# Mutations in a minibinder against ribosome-binding factor A

The target was ribosome-binding factor A from a Gammaproteobacteria bacterium.

Target sequence: MSSIHLNQIRPDSSSNRTRKVGSVVHQALSQILQTSISDPRISRTTITEVELSKDMKHARVFLTSTESRDVLQASVDHLNRAKSYIRHCLSDHLELKYTPALRFFADDLPSRSARVLQLIDETAKLSK

Starting binder sequence: SRRERRRLLRAMAEELKQMRGRSQAELLREIKRVLGLEAALAVARDVYRGEPEWLREIERMLAQ

A model of the two together, with the target as the first chain:
């Protein structure tokens, strides 16, 4: 089961098609990260979510890890440097006319949420 | 200042662009609650630039 035939998925509503393609991309990327990248830090990462753009030309890939935040960010940076190679591996797994371009993000939600909440507080003080 | 307010709203949008969609929606609701509807809409229009269908859904959510 090394190939997924996305051309067999008939187009329907854009949200349904986007969801189906996102799931297939998620599964293929998880396999690629385990088998085709030889960085041991990446073997300790998990893809938590893949979000496709509505035109399906771009995919945002979110990662978590049991390692420290700095190690996770270093892994994300490595994956982004290798994104053309990973996209090529993905195209071999998926028989699509157009494989989405990839960007990888650290799924470090608590620190980003805290930053946004801080900015909200600062802005509220300007309005007094 | 007007310039500082705009800078802070832009900074919020830049952080939101790095986050998952569910987290974006939750924080936009918080922006609306604390800073008002117009601030939330300004941030949303920056975050979802180029994604008009998603922006319409978010604007509908914020208007409730």
């Amino acid at each position: 089961m090394s190939s997924i035939h996305l051309n067999q998925i008939r187009p329907d509503s854009s949200s349904n098609r986007t969801r189906k393609v996102g799931s297939v991309v998620h599964q293929a990327l998880s396999q690629i990260l385990q088998t085709s990248i030889s960085d041991p830090r990446i073997s300790r990462t998990t893809i938590t979510e893949v979000e496709l753009s509505k035109d399906m030309k771009h995919a945002r890939v979110f990662l978590t890890s049991t390692e420290s935040r700095d190690v996770l960010q270093a892994s994300v940076d490595h994956l982004n440097r290798a994104k053309s190679y990973i996209r090529h591996c993905l195209s071999d797994h998926l028989e699509l006319k157009y494989t989405p371009a990839l960007r990888f993000f650290a799924d470090d939600l608590p620190s980003r949420s805290a930053r946004v909440l801080q900015l909200i507080d600062e802005t509220a003080k300007l309005s007094k | 200042s007007r310039r500082e307010r705009r800078r802070l709203l832009r900074a919020m949008a830049e952080e939101l662009k790095q986050m998952r969609g569910r987290s974006q929606a939750e924080l936009l609701r918080e922006i609306k609650r604390v800073l008002g509807l117009e601030a939330a809409l300004a941030v949303a229009r920056d975050v979802y630039r180029g994604e008009p269908e998603w922006l319409r859904e978010i604007e509908r959510m914020l208007a409730q």

All structures and outcomes described here were computed from models of the binding interface, and none was measured.

## 1. M12Y, L16D and E53D

The mutant combining M12Y, L16D and E53D ranked far lower than the starting design, which remained the incumbent. Binder M12, in helix 1, had rested against target L119, I120 and T123, while L16 grazed target V116 and E53 met target K54. No reliable pose emerged, but a bulky ring and a new charge may have suited this largely nonpolar patch poorly.

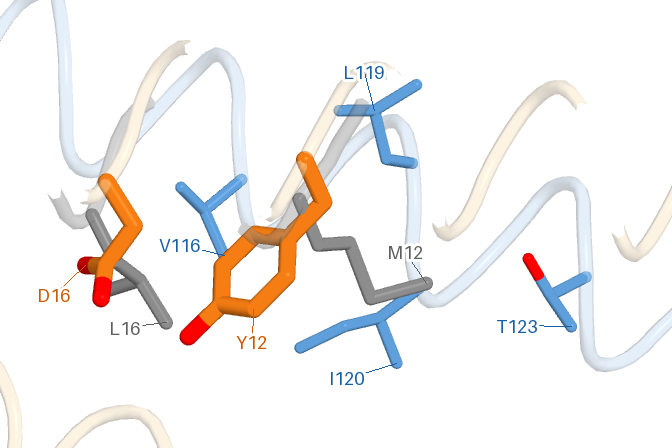
M12Y and L16D overlaid on the earlier pose near target V116, L119, I120 and T123, with old side chains gray, new ones orange and target residues blue. Only one of the repeated predictions is pictured each time, with dashes for its possible hydrogen bonds; a bond that most other predictions lack is treated as absent in the text.

## 2. R5M and L27K

With R5M and L27K, the binder was predicted to bind much worse. R5 had touched target T123 and hydrogen-bonded to S127, and L27, in helix 2, had covered target S113, V116 and L117. The mutant could not be placed confidently; losing the hydrogen bond or putting charge against nonpolar residues could each have contributed.

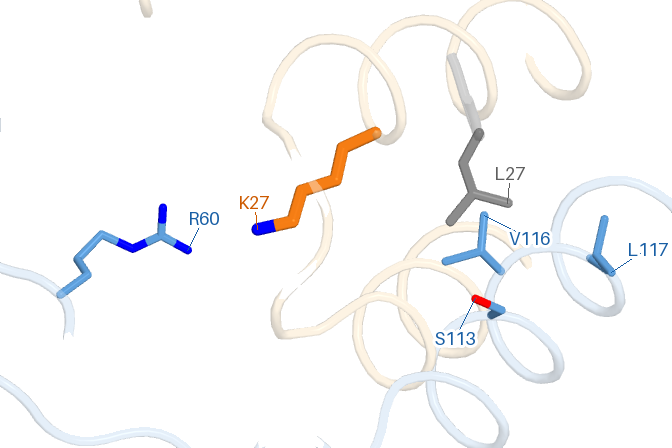
L27K overlaid on the earlier pose near target S113, V116 and L117.

## 3. L8Y, E15W and L27E

L8Y, E15W and L27E together ranked far lower. Binder Y8 kept the leucine's contacts and added target L119. However, W15 gave up salt bridges to target R112 and R115, and E27 lost target L117 while hydrogen-bonding to S113. The lost charge pairing and nonpolar packing probably outweighed the gains.

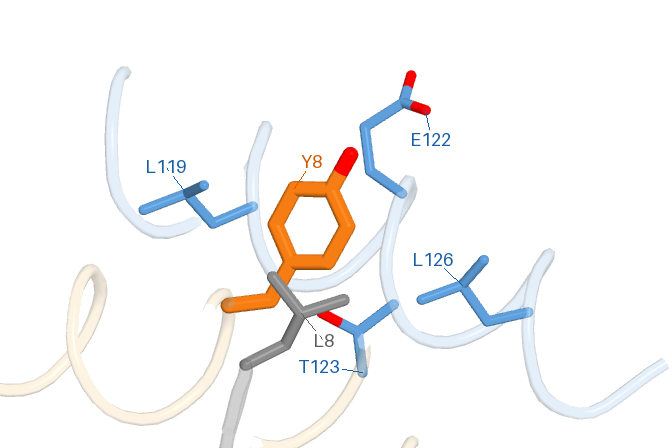
L8Y with target L119, E122, T123 and L126.

## 4. L8Q and M12Y

Predicted binding was much worse after L8Q and M12Y. Of target E122, T123 and L126, binder Q8 retained only T123. Y12 formed hydrogen bonds to target T123 and the backbone of L119 and I120, but binder R5, A11 and E15 each lost a contact, suggesting that helix 1 sat less snugly.

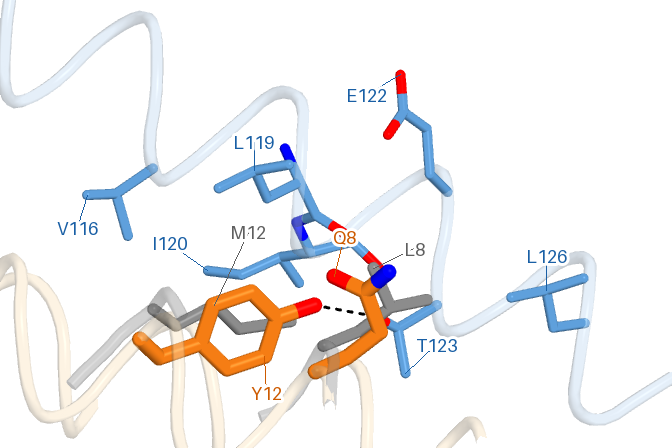
M12Y and L8Q with target L119, I120, E122, T123 and L126.

## 5. K17G and Q18I

The K17G and Q18I mutant fell far below the incumbent in rank. At the end of helix 1, binder residues 17 and 19 both lost their backbone hydrogen bonds to target R60, and I18 kept target R112 but not F105. Flexible glycine or branched isoleucine may have disturbed the local backbone.

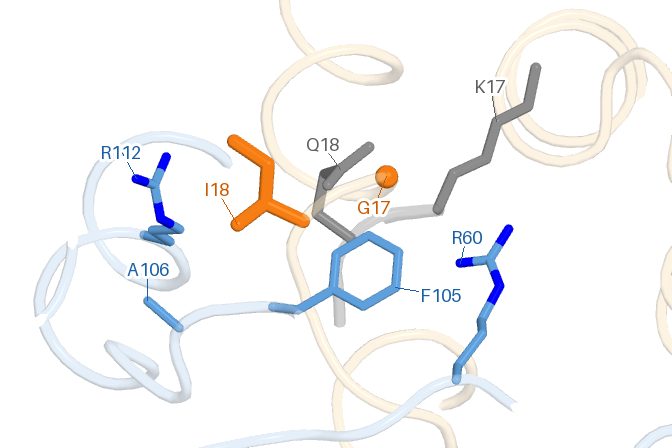
Q18I and K17G with target R60, F105 and R112.

## 6. K17D, R20H and G21R

Combining K17D, R20H and G21R gave a mutant that ranked higher and became the incumbent. Binder D17 kept the backbone bond to target R60 and added a salt bridge to R103. In the loop, H20 traded salt bridges with target E49 and D107 for a hydrogen bond to E49, staying against F62. R21 added packing on target E51 and R60, despite sharing the latter's charge. No single mutation could be credited.

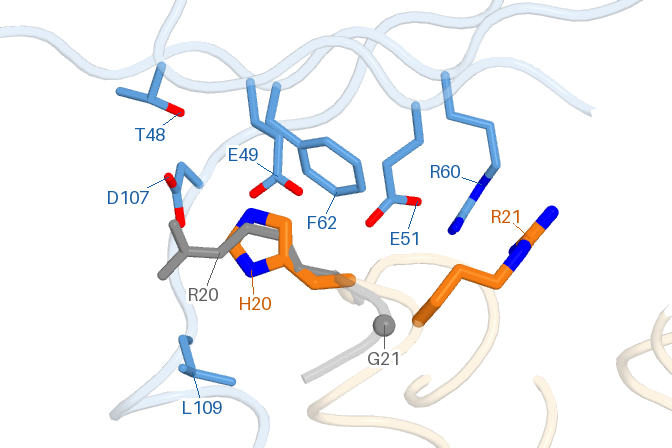
R20H and G21R with target E49, E51, R60, F62 and D107.

## 7. L16F and L27E

L16F with L27E was predicted to bind worse than the new incumbent. Binder F16 made fuller contact with target V116, but E27 again hydrogen-bonded to target S113 and lost L117. A carboxylate was probably a poor substitute for leucine here, although the phenylalanine may have shared the blame.

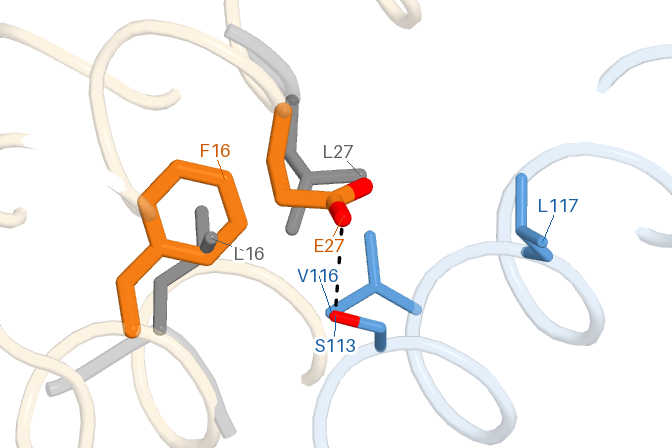
L27E and L16F with target S113, V116 and L117.

## 8. D17K, H20P and L27I

D17K, H20P and L27I left the ranking essentially unchanged and were not kept. Binder K17 lost the salt bridge to target R103, P20 retained only target F62, and I27 only target V116. The backbone bond to target R60 survived, and gains elsewhere, including binder M12 against target V116, may have offset the losses.

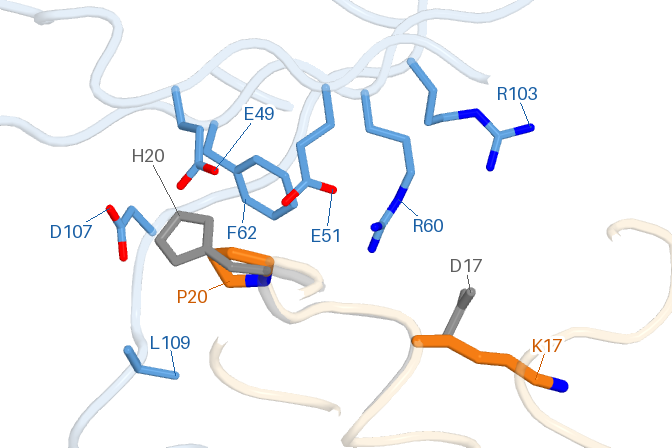
H20P and D17K with target E49, R60, F62 and R103.

## 9. L16F, Q24N and L35N

A large drop in rank followed L16F, Q24N and L35N, and the pose shifted. Binder L35 had lain against target I120, T123 and A124; N35 packed only against T123 and hydrogen-bonded to the I120 backbone. F16 met target V116, while N24 had no lasting contact. Polarity at position 35 may have loosened helix 2.

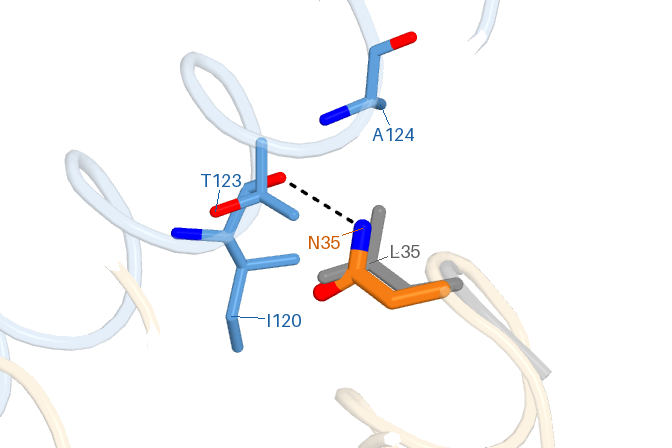
L35N with target I120, T123 and A124.

## 10. M12N, E15W and L35Y

The mutant carrying M12N, E15W and L35Y was predicted to bind far worse and adopted a different pose. Binder N12 and W15 made no steady contact, and Y35 touched only target I120. Removing both the methionine's packing and the salt bridge to target R112 probably left too little to hold helix 1 in place.

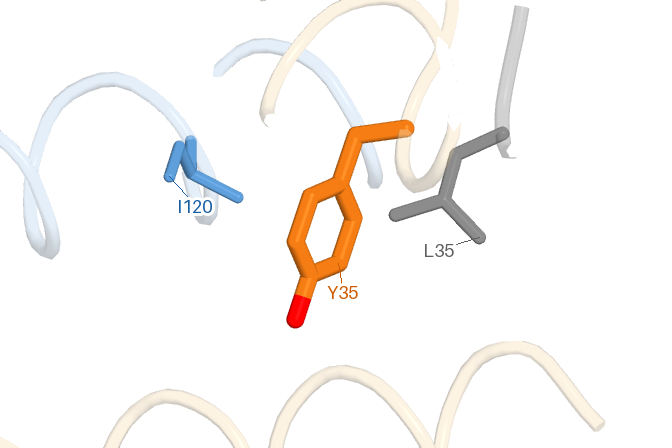
L35Y near target I120, with the old binder overlaid on the new pose.

## 11. R21E and I31L

R21E and I31L ranked lower as a pair. Binder E21 kept its backbone bond to target E51 but lost the arginine's packing and brought two negative charges together, a plausible penalty. L31 still touched target I120, although neighboring binder E30 no longer did.

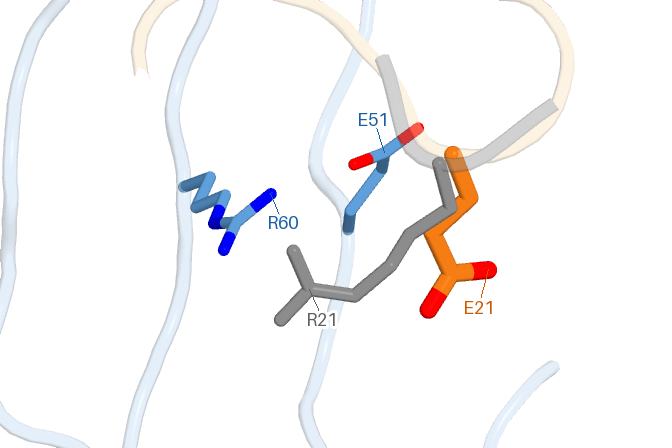
R21E with target E51 and R60.

## 12. L16E and E30D

Introducing L16E and E30D made predicted binding far worse. Binder L16 had only brushed target R60 and V116, and E30 had rested on target I120. With no dependable pose, the cause was uncertain. Like L16D, L16E put an acid at a nonpolar position that may have supported the binder's own fold.

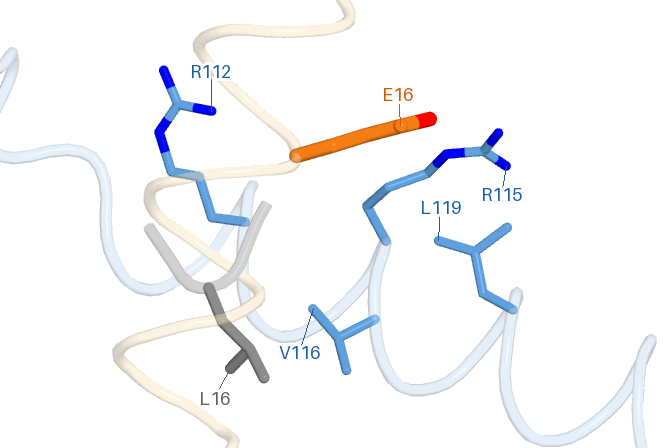
L16E overlaid on the earlier pose near target R112, R115, V116 and L119.

## 13. E15R, R21A and E53K

E15R, R21A and E53K produced a much lower rank. Binder R15 lost the salt bridge to target R112 and lay close to target R115, where repulsion was likely. A21 kept only its backbone bond to target E51, and position 53 remained marginal beside target K54.

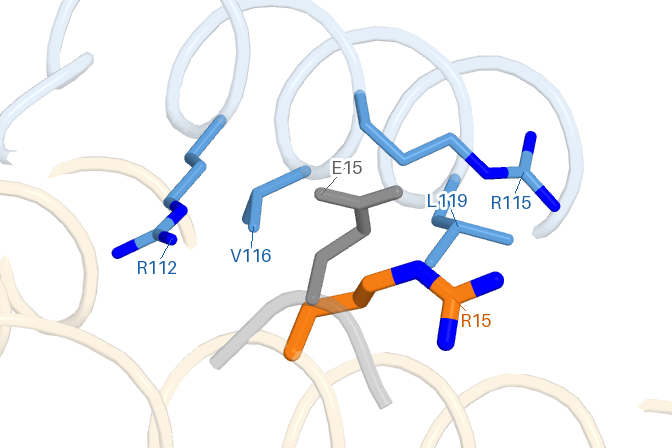
E15R with target R112, R115 and V116.

## 14. D17K, H20P and L27H

With D17K, H20P and L27H, the mutant ranked about level with the incumbent, which was retained. Binder K17 and P20 again gave up polar bonds to target R103 and E49, respectively, suggesting that neither was essential. H27 lost target L117 but hydrogen-bonded to S113. These contacts resembled those of E27, so histidine may have been tolerated because it is usually uncharged.

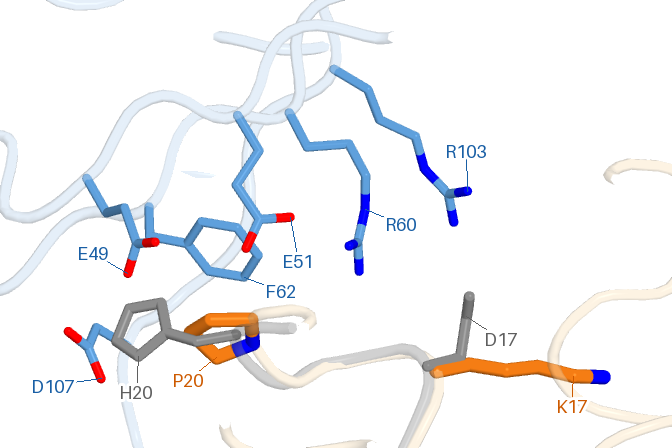
H20P and D17K with target E49, R60, F62 and R103.

## 15. L27F and V34E

The L27F and V34E mutant was predicted to bind better and replaced the incumbent. Binder F27 contacted target S113, V116 and L117, as leucine had, and E34 stayed against target I120. Binder L16 gained target V116, while M19 exchanged target S113 for L109. The larger ring may have filled the site better, but the two mutations were not separated.

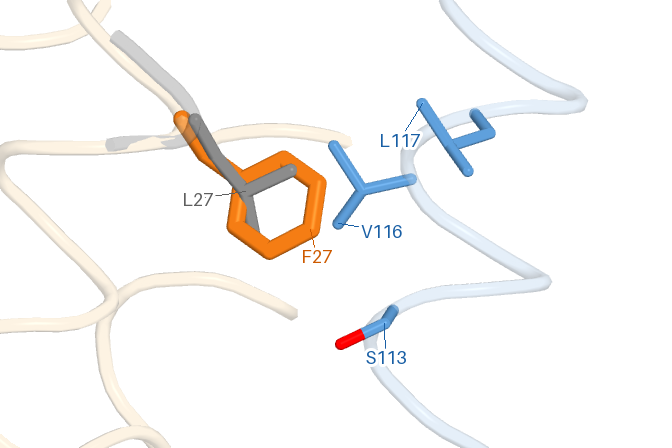
L27F with target S113, V116 and L117.

## 16. Q18R, A25P and W54R

Q18R, A25P and W54R ranked higher still, and all were carried forward. Binder R18 lay against target F105 and R112 as glutamine had, now with like charges close together. Neither P25 nor R54 made steady contact, though binder S23 gained target L109. The contacts did not clearly explain the improvement.

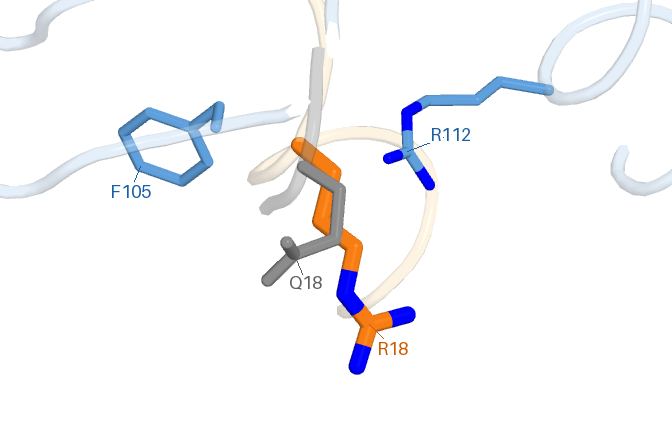
Q18R with target F105 and R112.

## 17. L8E and R21L

After L8E and R21L, the binder ranked far lower and had no trustworthy pose. L8 had packed against target E122, T123 and L126, so a glutamate there risked repulsion from E122 as well as lost packing. L21 removed the positive charge beside target E51.

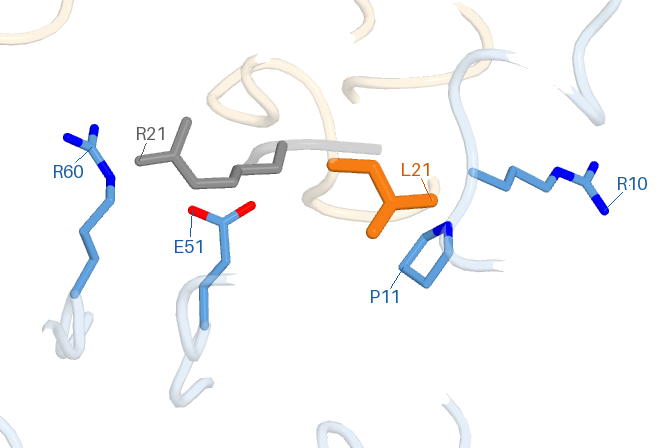
R21L with target E51 and R60.

## 18. E4R, D17H and I31K

Much worse binding was predicted for E4R, D17H and I31K. Binder E4 had touched target L126, D17 had formed salt bridges with target R60 and R103, and I31 had rested on target I120. No convincing pose was found. Because lysine had been tolerated at position 17, burying a charge at position 31 was the likelier cause.

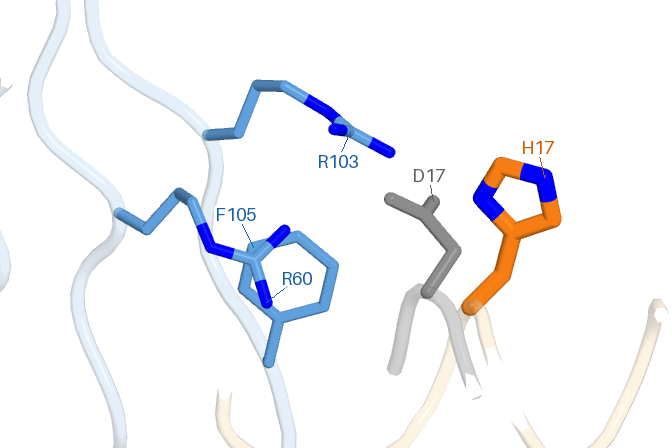
D17H overlaid on the earlier pose near target R60, R103 and F105.

## 19. E4D, E34D and L35A

E4D, E34D and L35A made little difference to the rank, and the incumbent stood. Binder D4 scarcely reached target L126, D34 kept target I120, and A35 retained only target T123. Binder H20 gained a hydrogen bond to target D107. Position 35 thus appeared to accept a small nonpolar residue.

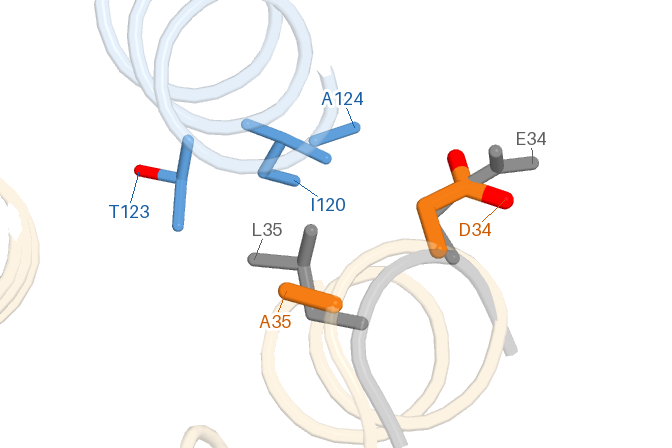
L35A and E34D with target I120, T123 and A124.

## Final design and preferences of the target

The best design was mutant 16, which carried K17D, Q18R, R20H, G21R, A25P, L27F, V34E and W54R. It ranked far higher than the starting design, and its interface was predicted with confidence.

Final binder sequence: SRRERRRLLRAMAEELDRMHRRSQPEFLREIKRELGLEAALAVARDVYRGEPERLREIERMLAQ

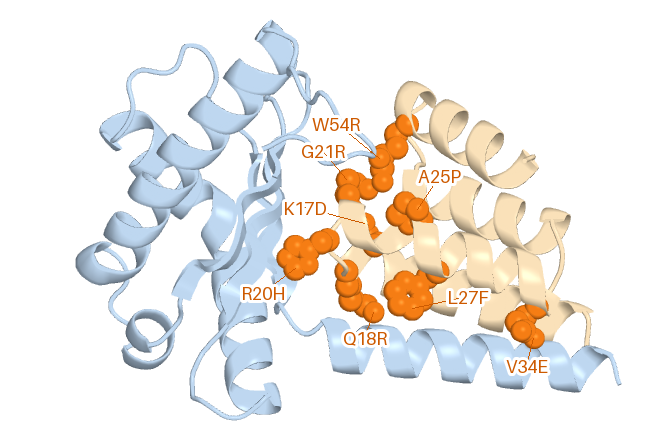
The final complex, with the target pale blue, the binder pale orange and side chains that differ from the start as orange spheres.

The predictions favored nonpolar coverage of the target helix around V116, L119, I120, T123 and L126, supplied by binder L8, M12, L16, F27, I31 and L35. Phenylalanine at position 27 accompanied a gain, and isoleucine and histidine were tolerated. Mutants with a charge at any of positions 8, 16, 27 or 31 always ranked lower, as did those with tyrosine or asparagine at 12 or 35. The edge of the patch, at position 34, accepted acids.

Around this core, the predictions favored an acid at binder position 15, facing target R112 and R115, and arginine at 21, beside target E51. They also favored preserving the backbone hydrogen bonds from binder residues 17 and 19 to target R60, and from 21 to target E51. Side chains at 17 and 20 were more flexible in identity, although the mutant containing glycine at 17 fared poorly. Every mutant carried several mutations, so these preferences remained inferences from combinations.